Student: The target is a galectin-1-like protein from Osmeridae: MELDINNLDLAVGQQLTVYGKIPDDGKRFGIFLGCDPKNFAVHFNPRWDDPQDGTTIVVNSMTNSVWEHEIREANTLQRGSYVTIVIALESKTLFKIKLPSGHTIPFPNRKSMDIDYIRIKGAFQLKSFKMGEMVVESRMQVDATLKDDH

The starting design is a 64-residue minibinder: MSERRPRRFRVQVYDEDGELLLTLEVERYSSRGSSRDLADQLRDALADFLDGDVTVEVDDEDVE

This is the structural model for those sequences.
């Protein structure tokens, strides 16, 4: 199945929280963030029992329909369970992808494209999707920014 | 006053028995494009995604 949303305009300091169920017999799903269907800043792609890749998480980007350099991580997501995936645009140059285990995958924002488009596709039953500020620290950051600028 | 105030959209999808199936909550800072266009896109995407007898409610602070 597939969900496509345009005009989201994810800003630095914001995150996407994606919550849903992975089917018992799922083979893969993808979360795509970018500016259009040919340009993704992030493709988060868990796979299970893949003929070539086995059970792994693949993270990549795409520019003008050309995939770039893959980052691979162990896939600890459990099929048949509900999972929360958090993708944060922590800075102009860095995404952080947080898994249910608490493990965080750093991923470079290689092209700094506008993040207007999201696709969620494959073996994933979406239950909740949120886009908002990364943490309560945003209010403390405003005070800290007035003092020490980070 | 906050320098930029995000616009907030909430979309809730219910089955024919009134049970909540899906919630989307989006806070967006951009003024690009119409807020009505985003709300309409969310409604259309969810209707297509869920296919069948569902009710979609959209709340937009700056629309209605």
């Amino acid at each position: 199945m597939e969900l496509d949303i345009n005009n989201l305009d994810l800003a630095v300091g914001q995150q996407l929280t994606v919550y849903g169920k992975i089917p018992d017999d799922g083979k893969r799903f993808g979360i795509f963030l970018g500016c259009d269907p040919k340009n993704f800043a992030v493709h988060f792609n868990p796979r299970w029992d893949d003929p070539q890749d086995g059970t792994t998480i693949v993270v990549n980007s795409m520019t003008n329909s050309v995939w770039e350099h893959e980052i691979r991580e162990a896939n600890t997501l459990q099929r048949g369970s509900y999972v929360t995936i958090v993708i944060a645009l922590e800075s102009k140059t860095l995404f952080k992808i947080k898994l249910p285990s608490g493990h965080t995958i750093p991923f470079p924002n290689r092209k700094s494209m506008d993040i207007d488009y999201i696709r969620i596709k494959g073996a994933f039953q979406l239950k909740s999707f949120k886009m908002g500020e990364m943490v309560v620290e945003s209010r403390m950051q405003v005070d800290a920014t007035l003092k020490d600028d980070h | 006053m906050s320098e930029r105030r995000p616009r907030r959209f909430r979309v809730q999808v219910y089955d024919e028995d009134g049970e909540l199936l899906l919630t989307l909550e989006v806070e967006r800072y951009s003024s690009r494009g119409s807020s009505r266009d985003l709300a309409d896109q969310l409604r259309d995407a969810l209707a297509d995604f869920l296919d069948g007898d569902v009710t979609v409610e959209v709340d937009d602070e700056d629309v209605e």

How does it sit?

Tutor: Its second strand pairs backbone to backbone with target K127, F129 and M131. The following loop meets target D9, Q14 and E133, and its first helix lies against the target's N-terminal residues. Every structure and outcome here is computed, not measured.

Student: What does F49Y do? This helix phenylalanine rests against target M1, E2 and L3.

Tutor: It is a better predicted binder and becomes the baseline. Tyrosine keeps those contacts, adds target L126, and hydrogen-bonds to the backbone of F124 and L126. Its hydroxyl probably anchors the helix.

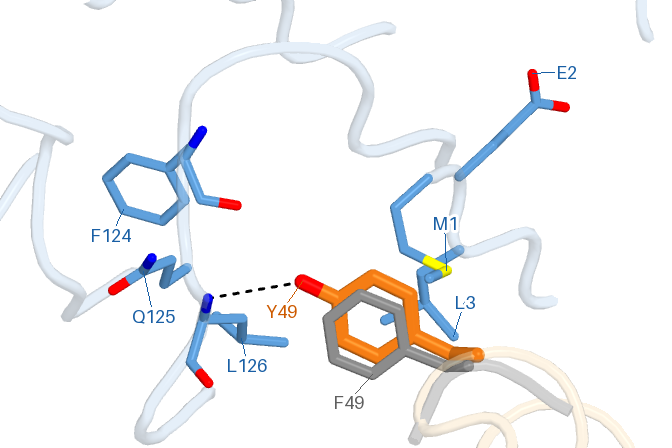
F49Y beside target M1, L3, F124 and L126, with the old side chain gray, the new orange and the target blue. In every panel, a dashed line is a polar contact in that particular model; the text goes by what most predictions agree on, which may be fewer bonds.

Student: And E25M, V26T and E27I? These strand residues pair with or lie against target F129 and M131, and V26 also touches L8.

Tutor: A large predicted loss, with no reliable placement on the target. Burying a polar threonine may be costly, but the replacements cannot be separated.

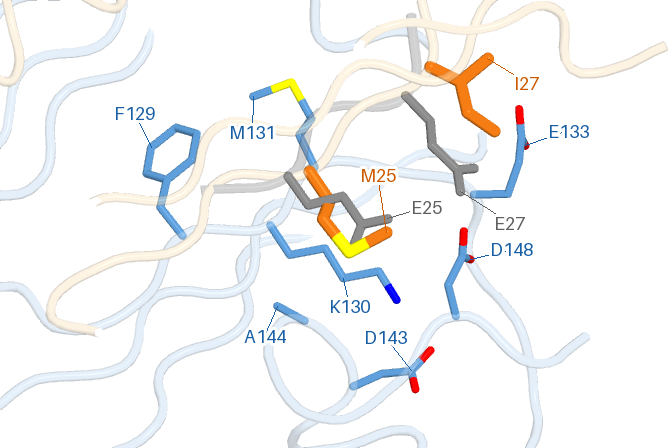
E25M and E27I with target F129, K130, M131 and E133.

Student: What about E25K, R32N and Y49L? E25 lies by target K130, loop residue R32 forms salt bridges with target D9 and D116, and Y49 bonds to the target backbone.

Tutor: This candidate is a far poorer predicted binder, without a dependable pose. Lost charge pairing, the missing hydroxyl, or lysine beside target K130 could each contribute.

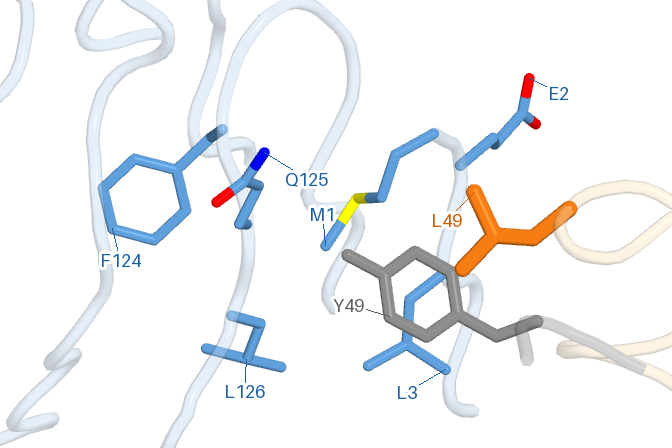
Y49L with target M1, L3, F124 and L126.

Student: Take R28K, Y29S and D37S. R28 bonds to target N7's backbone, Y29 contacts target Q14 and E133, and helix residue D37 grazes N7.

Tutor: The result is a predicted loss. Lysine keeps the backbone bond and S37 makes no lasting contact. S29 no longer reaches target E133, which may matter most.

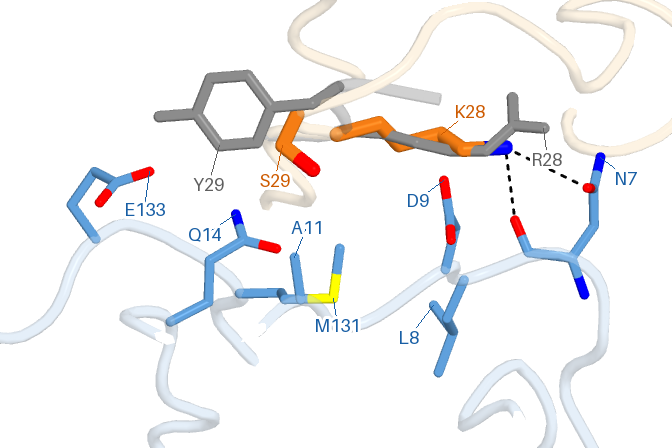
R28K and Y29S with target N7, D9, Q14 and E133.

Student: How does L24F fare? This strand leucine touches target F129.

Tutor: It brings a large predicted gain and is the new baseline. The ring reaches target I5 and L126 as well as F129, probably filling a hydrophobic hollow that leucine leaves partly empty.

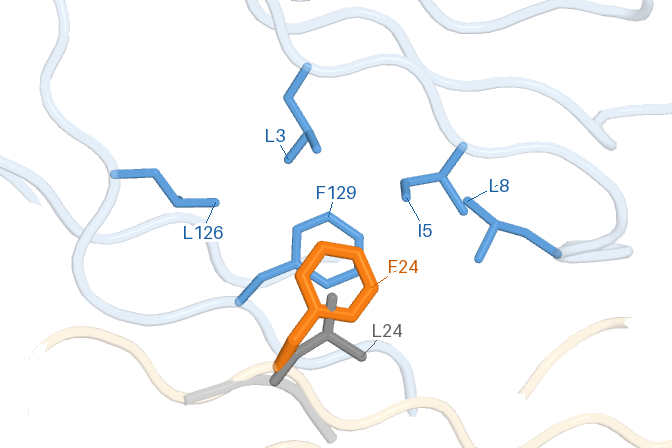
L24F among target I5, L126 and F129.

Student: And E25Q, where the backbone pairs with target F129 and M131?

Tutor: That is a poorer predicted binder. The pairing survives, though binder F24 slips off target L126. The negative charge may help near target K130, but the baseline shows no salt bridge there.

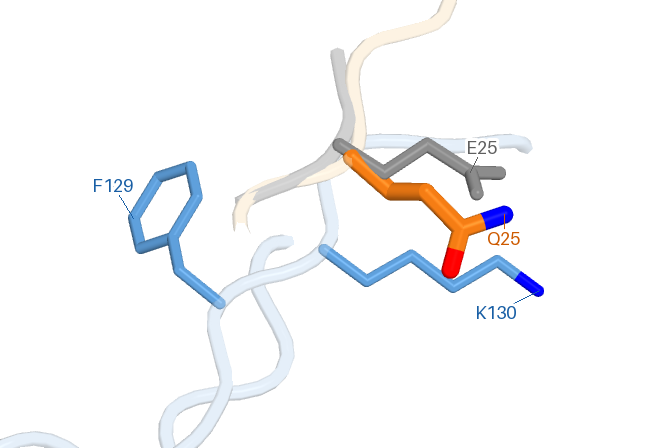
E25Q beside target F129 and K130.

Student: What of E27D, R28K and R32K? E27's backbone bonds to target Q14 and M131, R28 meets target N7, L8 and D9, and R32 now has no stable partner.

Tutor: Together they give a predicted gain, and all three enter the baseline. D27 keeps the backbone bonds, K28 adds a bond to target N7 and a salt bridge with D9, and K32 pairs with target D9, D114 and D116. The lysines seem to suit this acidic patch, though no single replacement can take the credit.

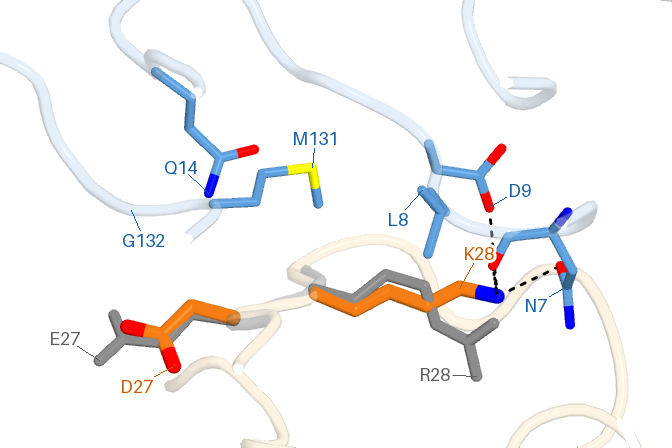
R28K and E27D with target N7, D9, Q14 and M131.

Student: What happens with Y29V? The tyrosine lies against target Q14 and hydrogen-bonds to E133.

Tutor: A large predicted loss follows. Valine only skims target D9 and Q14, and binder D27 loses its bond to Q14. Like serine, valine seems too short to reach target E133.

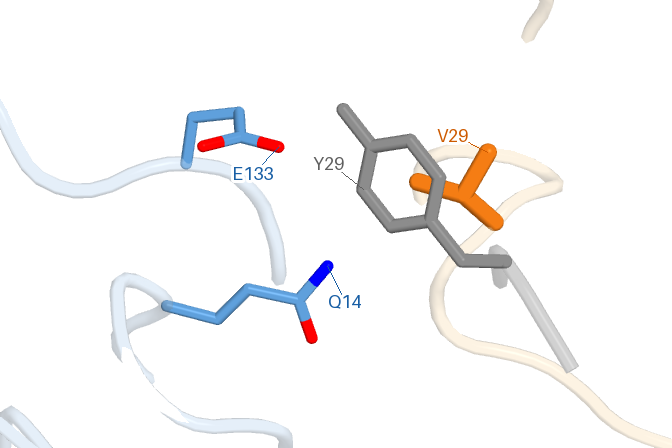
Y29V with target Q14 and E133.

Student: Consider Y29R, K32R and Q41D. Y29 holds target Q14 and E133, K32 meets the acidic patch, and helix residue Q41 touches target I5 and bonds to N6.

Tutor: The candidate is a much poorer predicted binder. R29 does form a salt bridge with target E133, but R32 misses D114 and D41 loses the N6 bonds. The new bridge apparently cannot compensate.

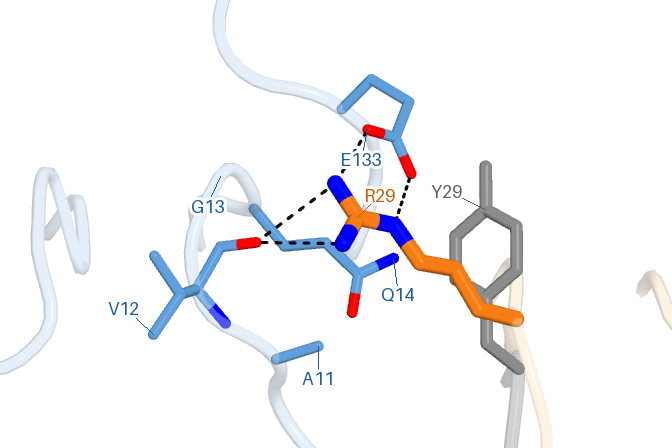
Y29R with target A11, V12, Q14 and E133.

Student: And T23I, F24L and D53E? Strand residue T23 bonds to target S128, F24 touches target L126 and F129, and loop residue D53 has no regular contact.

Tutor: They produce a large predicted loss. I23 keeps the strand pairing but not the S128 bond, L24 touches only target F129, and E53 stays uninvolved. Removing the ring probably explains much of it, given the earlier L24F result.

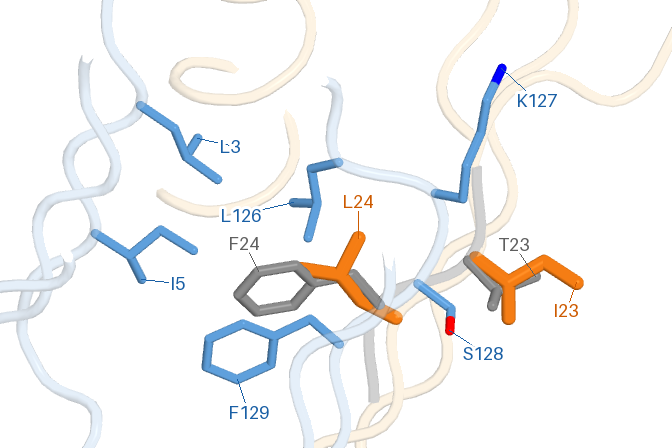
T23I and F24L with target L126, S128 and F129.

Student: What about T23I, E25Q and Q41D? T23 and E25 pair with the target strand, while T23 also bonds to target S128 and Q41 to N6.

Tutor: A poorer predicted binder. The pairing holds, but both side-chain partners are lost, and D41 bonds to target N7 instead. Backbone pairing alone seems insufficient.

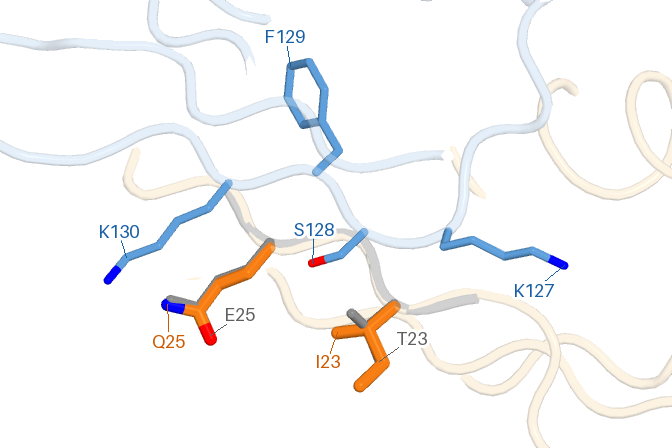
T23I and E25Q along target K127, S128, F129 and K130.

Student: How about F24K, at the ring touching target L126 and F129?

Tutor: The predicted loss is large, and no trustworthy pose emerges. Lysine would probably bury a charge among hydrophobic side chains.

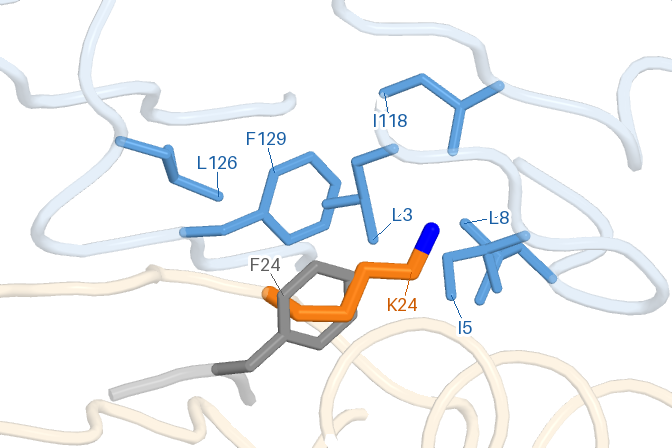
F24K laid onto the baseline's pose, among target L3, I5, L126 and F129.

Student: And V26I, S30A and L46E? V26 sits against target L8, F129 and M131, loop residue S30 bonds to target D9, and helix residue L46 touches target L3.

Tutor: This is a far poorer predicted binder. I26 loses target L8, alanine cannot bond to D9, and E46 gains a backbone bond to target E2 but brings like charges together. Any of these could hurt.

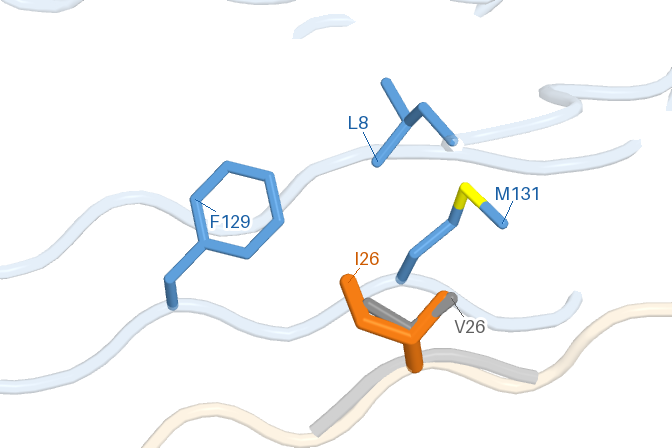
V26I with target L8, F129 and M131.

Student: What do T23Y, E25Y and D27L do? All three positions pair with the target strand.

Tutor: They cause a large predicted loss, leaving the binder's position uncertain. Bulkier, less polar side chains may suit this face of the strand badly.

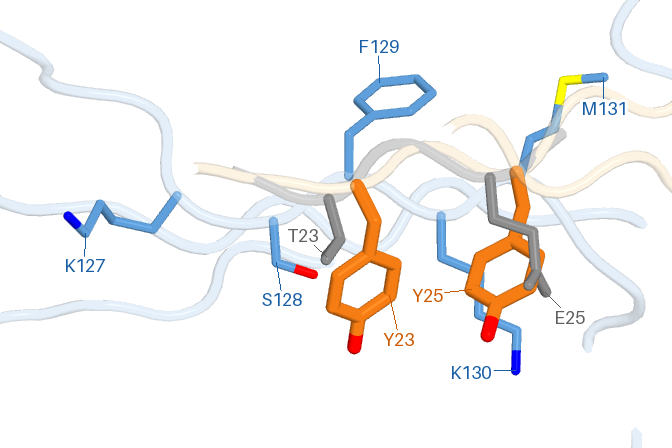
T23Y and E25Y laid onto the baseline's pose, along target K127 to M131.

Student: Take L21F, D27E and K32I. Strand residue L21 brushes target K127, D27 bonds to target Q14 and M131, and K32 meets the acidic patch.

Tutor: Here the predicted loss is large. F21 and E27 behave like their predecessors, but I32 forms no salt bridges, making the missing charge the likeliest cause.

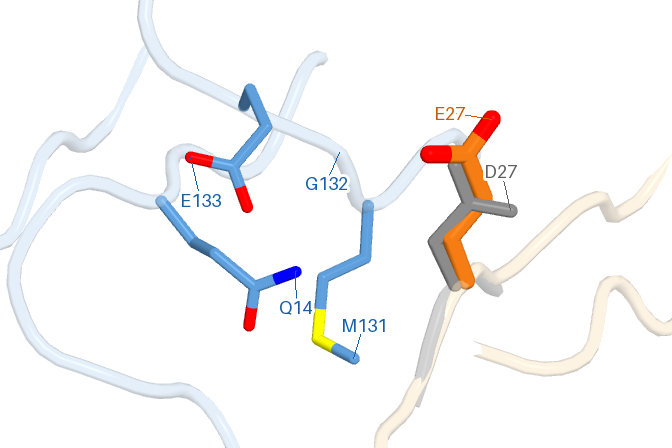
D27E with target Q14, M131, G132 and E133.

Student: And T23E, K28F and Q41K? The old side chains bond to target S128, N7 and N6 respectively, and K28 also pairs with D9.

Tutor: A much poorer predicted binder, with no convincing placement. Phenylalanine cannot supply lysine's polar bonds, though the other replacements may share the blame.

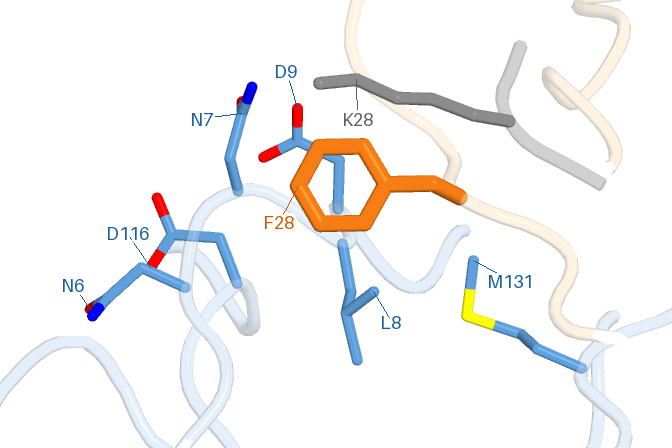
K28F laid onto the baseline's pose, near target N7, D9 and D116.

Student: What about L38P? This helix leucine lightly touches target I5 through L8.

Tutor: It is a predicted loss. Proline grazes only target N7 and L8, and binder T23, V26 and D27 each lose a contact. It may distort the helix and shift the strand.

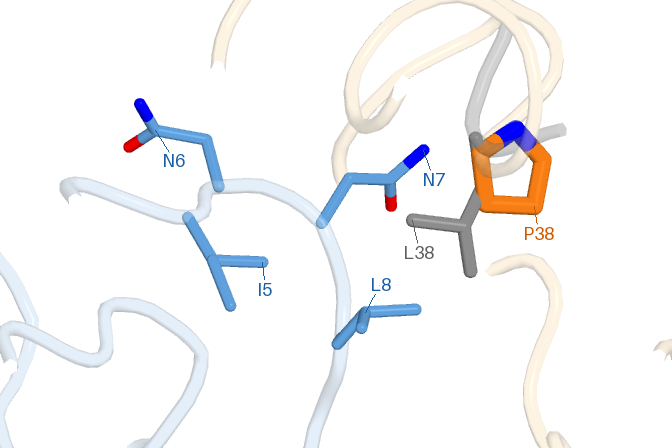
L38P beside target I5, N6, N7 and L8.

Student: How do F24Y, E25D and V26K fare? F24 and V26 flank target F129, and E25 pairs with the target strand.

Tutor: The predicted loss is large, with no settled pose. A hydroxyl and a charge in the hydrophobic contact are plausible causes, but neither is isolated.

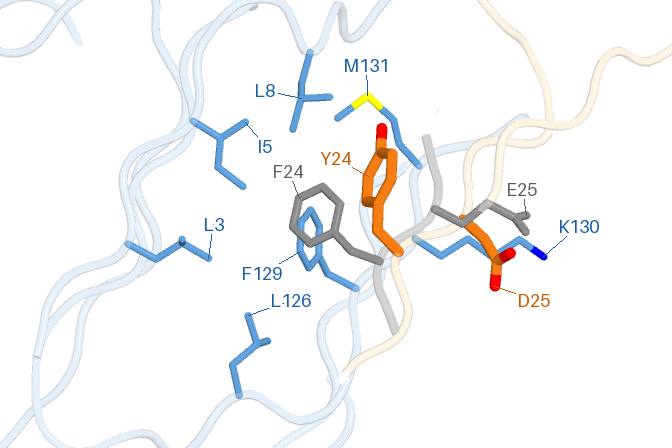
F24Y and E25D with target L126, F129, K130 and M131.

Student: And Q41D alone? The glutamine touches target I5 and bonds to N6's backbone and side chain.

Tutor: That gives a poorer predicted binder. Aspartate bonds to target N7 instead, while binder K28 loses a bond to N7. Shorter and lacking an amide donor, aspartate probably cannot hold N6.

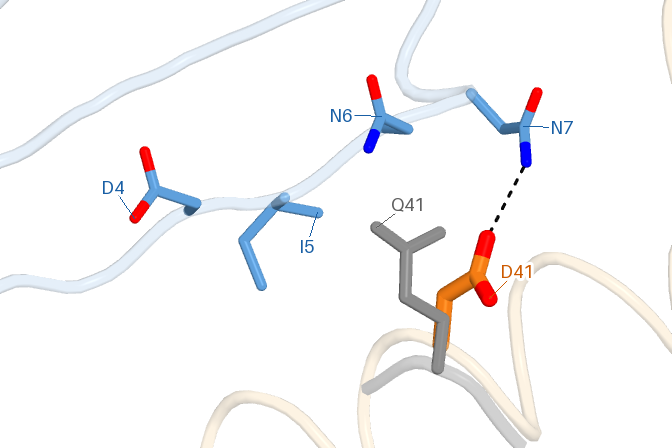
Q41D with target I5, N6 and N7.

Student: Which design is best overall?

Tutor: The baseline carrying F49Y, L24F, E27D, R28K and R32K, a far better predicted binder than the start, with a confidently modelled interface: MSERRPRRFRVQVYDEDGELLLTFEVDKYSSKGSSRDLADQLRDALADYLDGDVTVEVDDEDVE

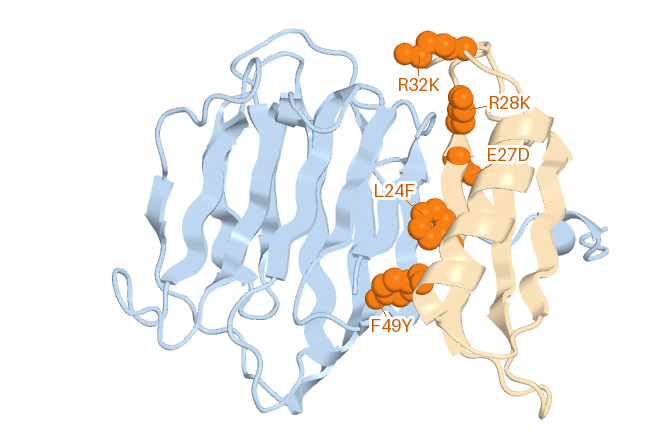
The final complex, with the target pale blue, the binder pale orange and the changed side chains as orange spheres.

Student: What does this target want from a binder?

Tutor: The predictions favor a strand paired with target K127, F129 and M131, with binder F24 and V26 supplying hydrophobic contact around F129, and glutamate at 25. They favor tyrosine at 49 for the target backbone at F124 and L126, tyrosine at 29 for target Q14 and E133, and glutamine at 41 for target N6. Lysines at 28 and 32 appear to suit the acidic patch around target D9, though that evidence comes from combined replacements. They disfavor charge or a smaller side chain at 24, short side chains at 29, aspartate at 41 and proline at helix position 38.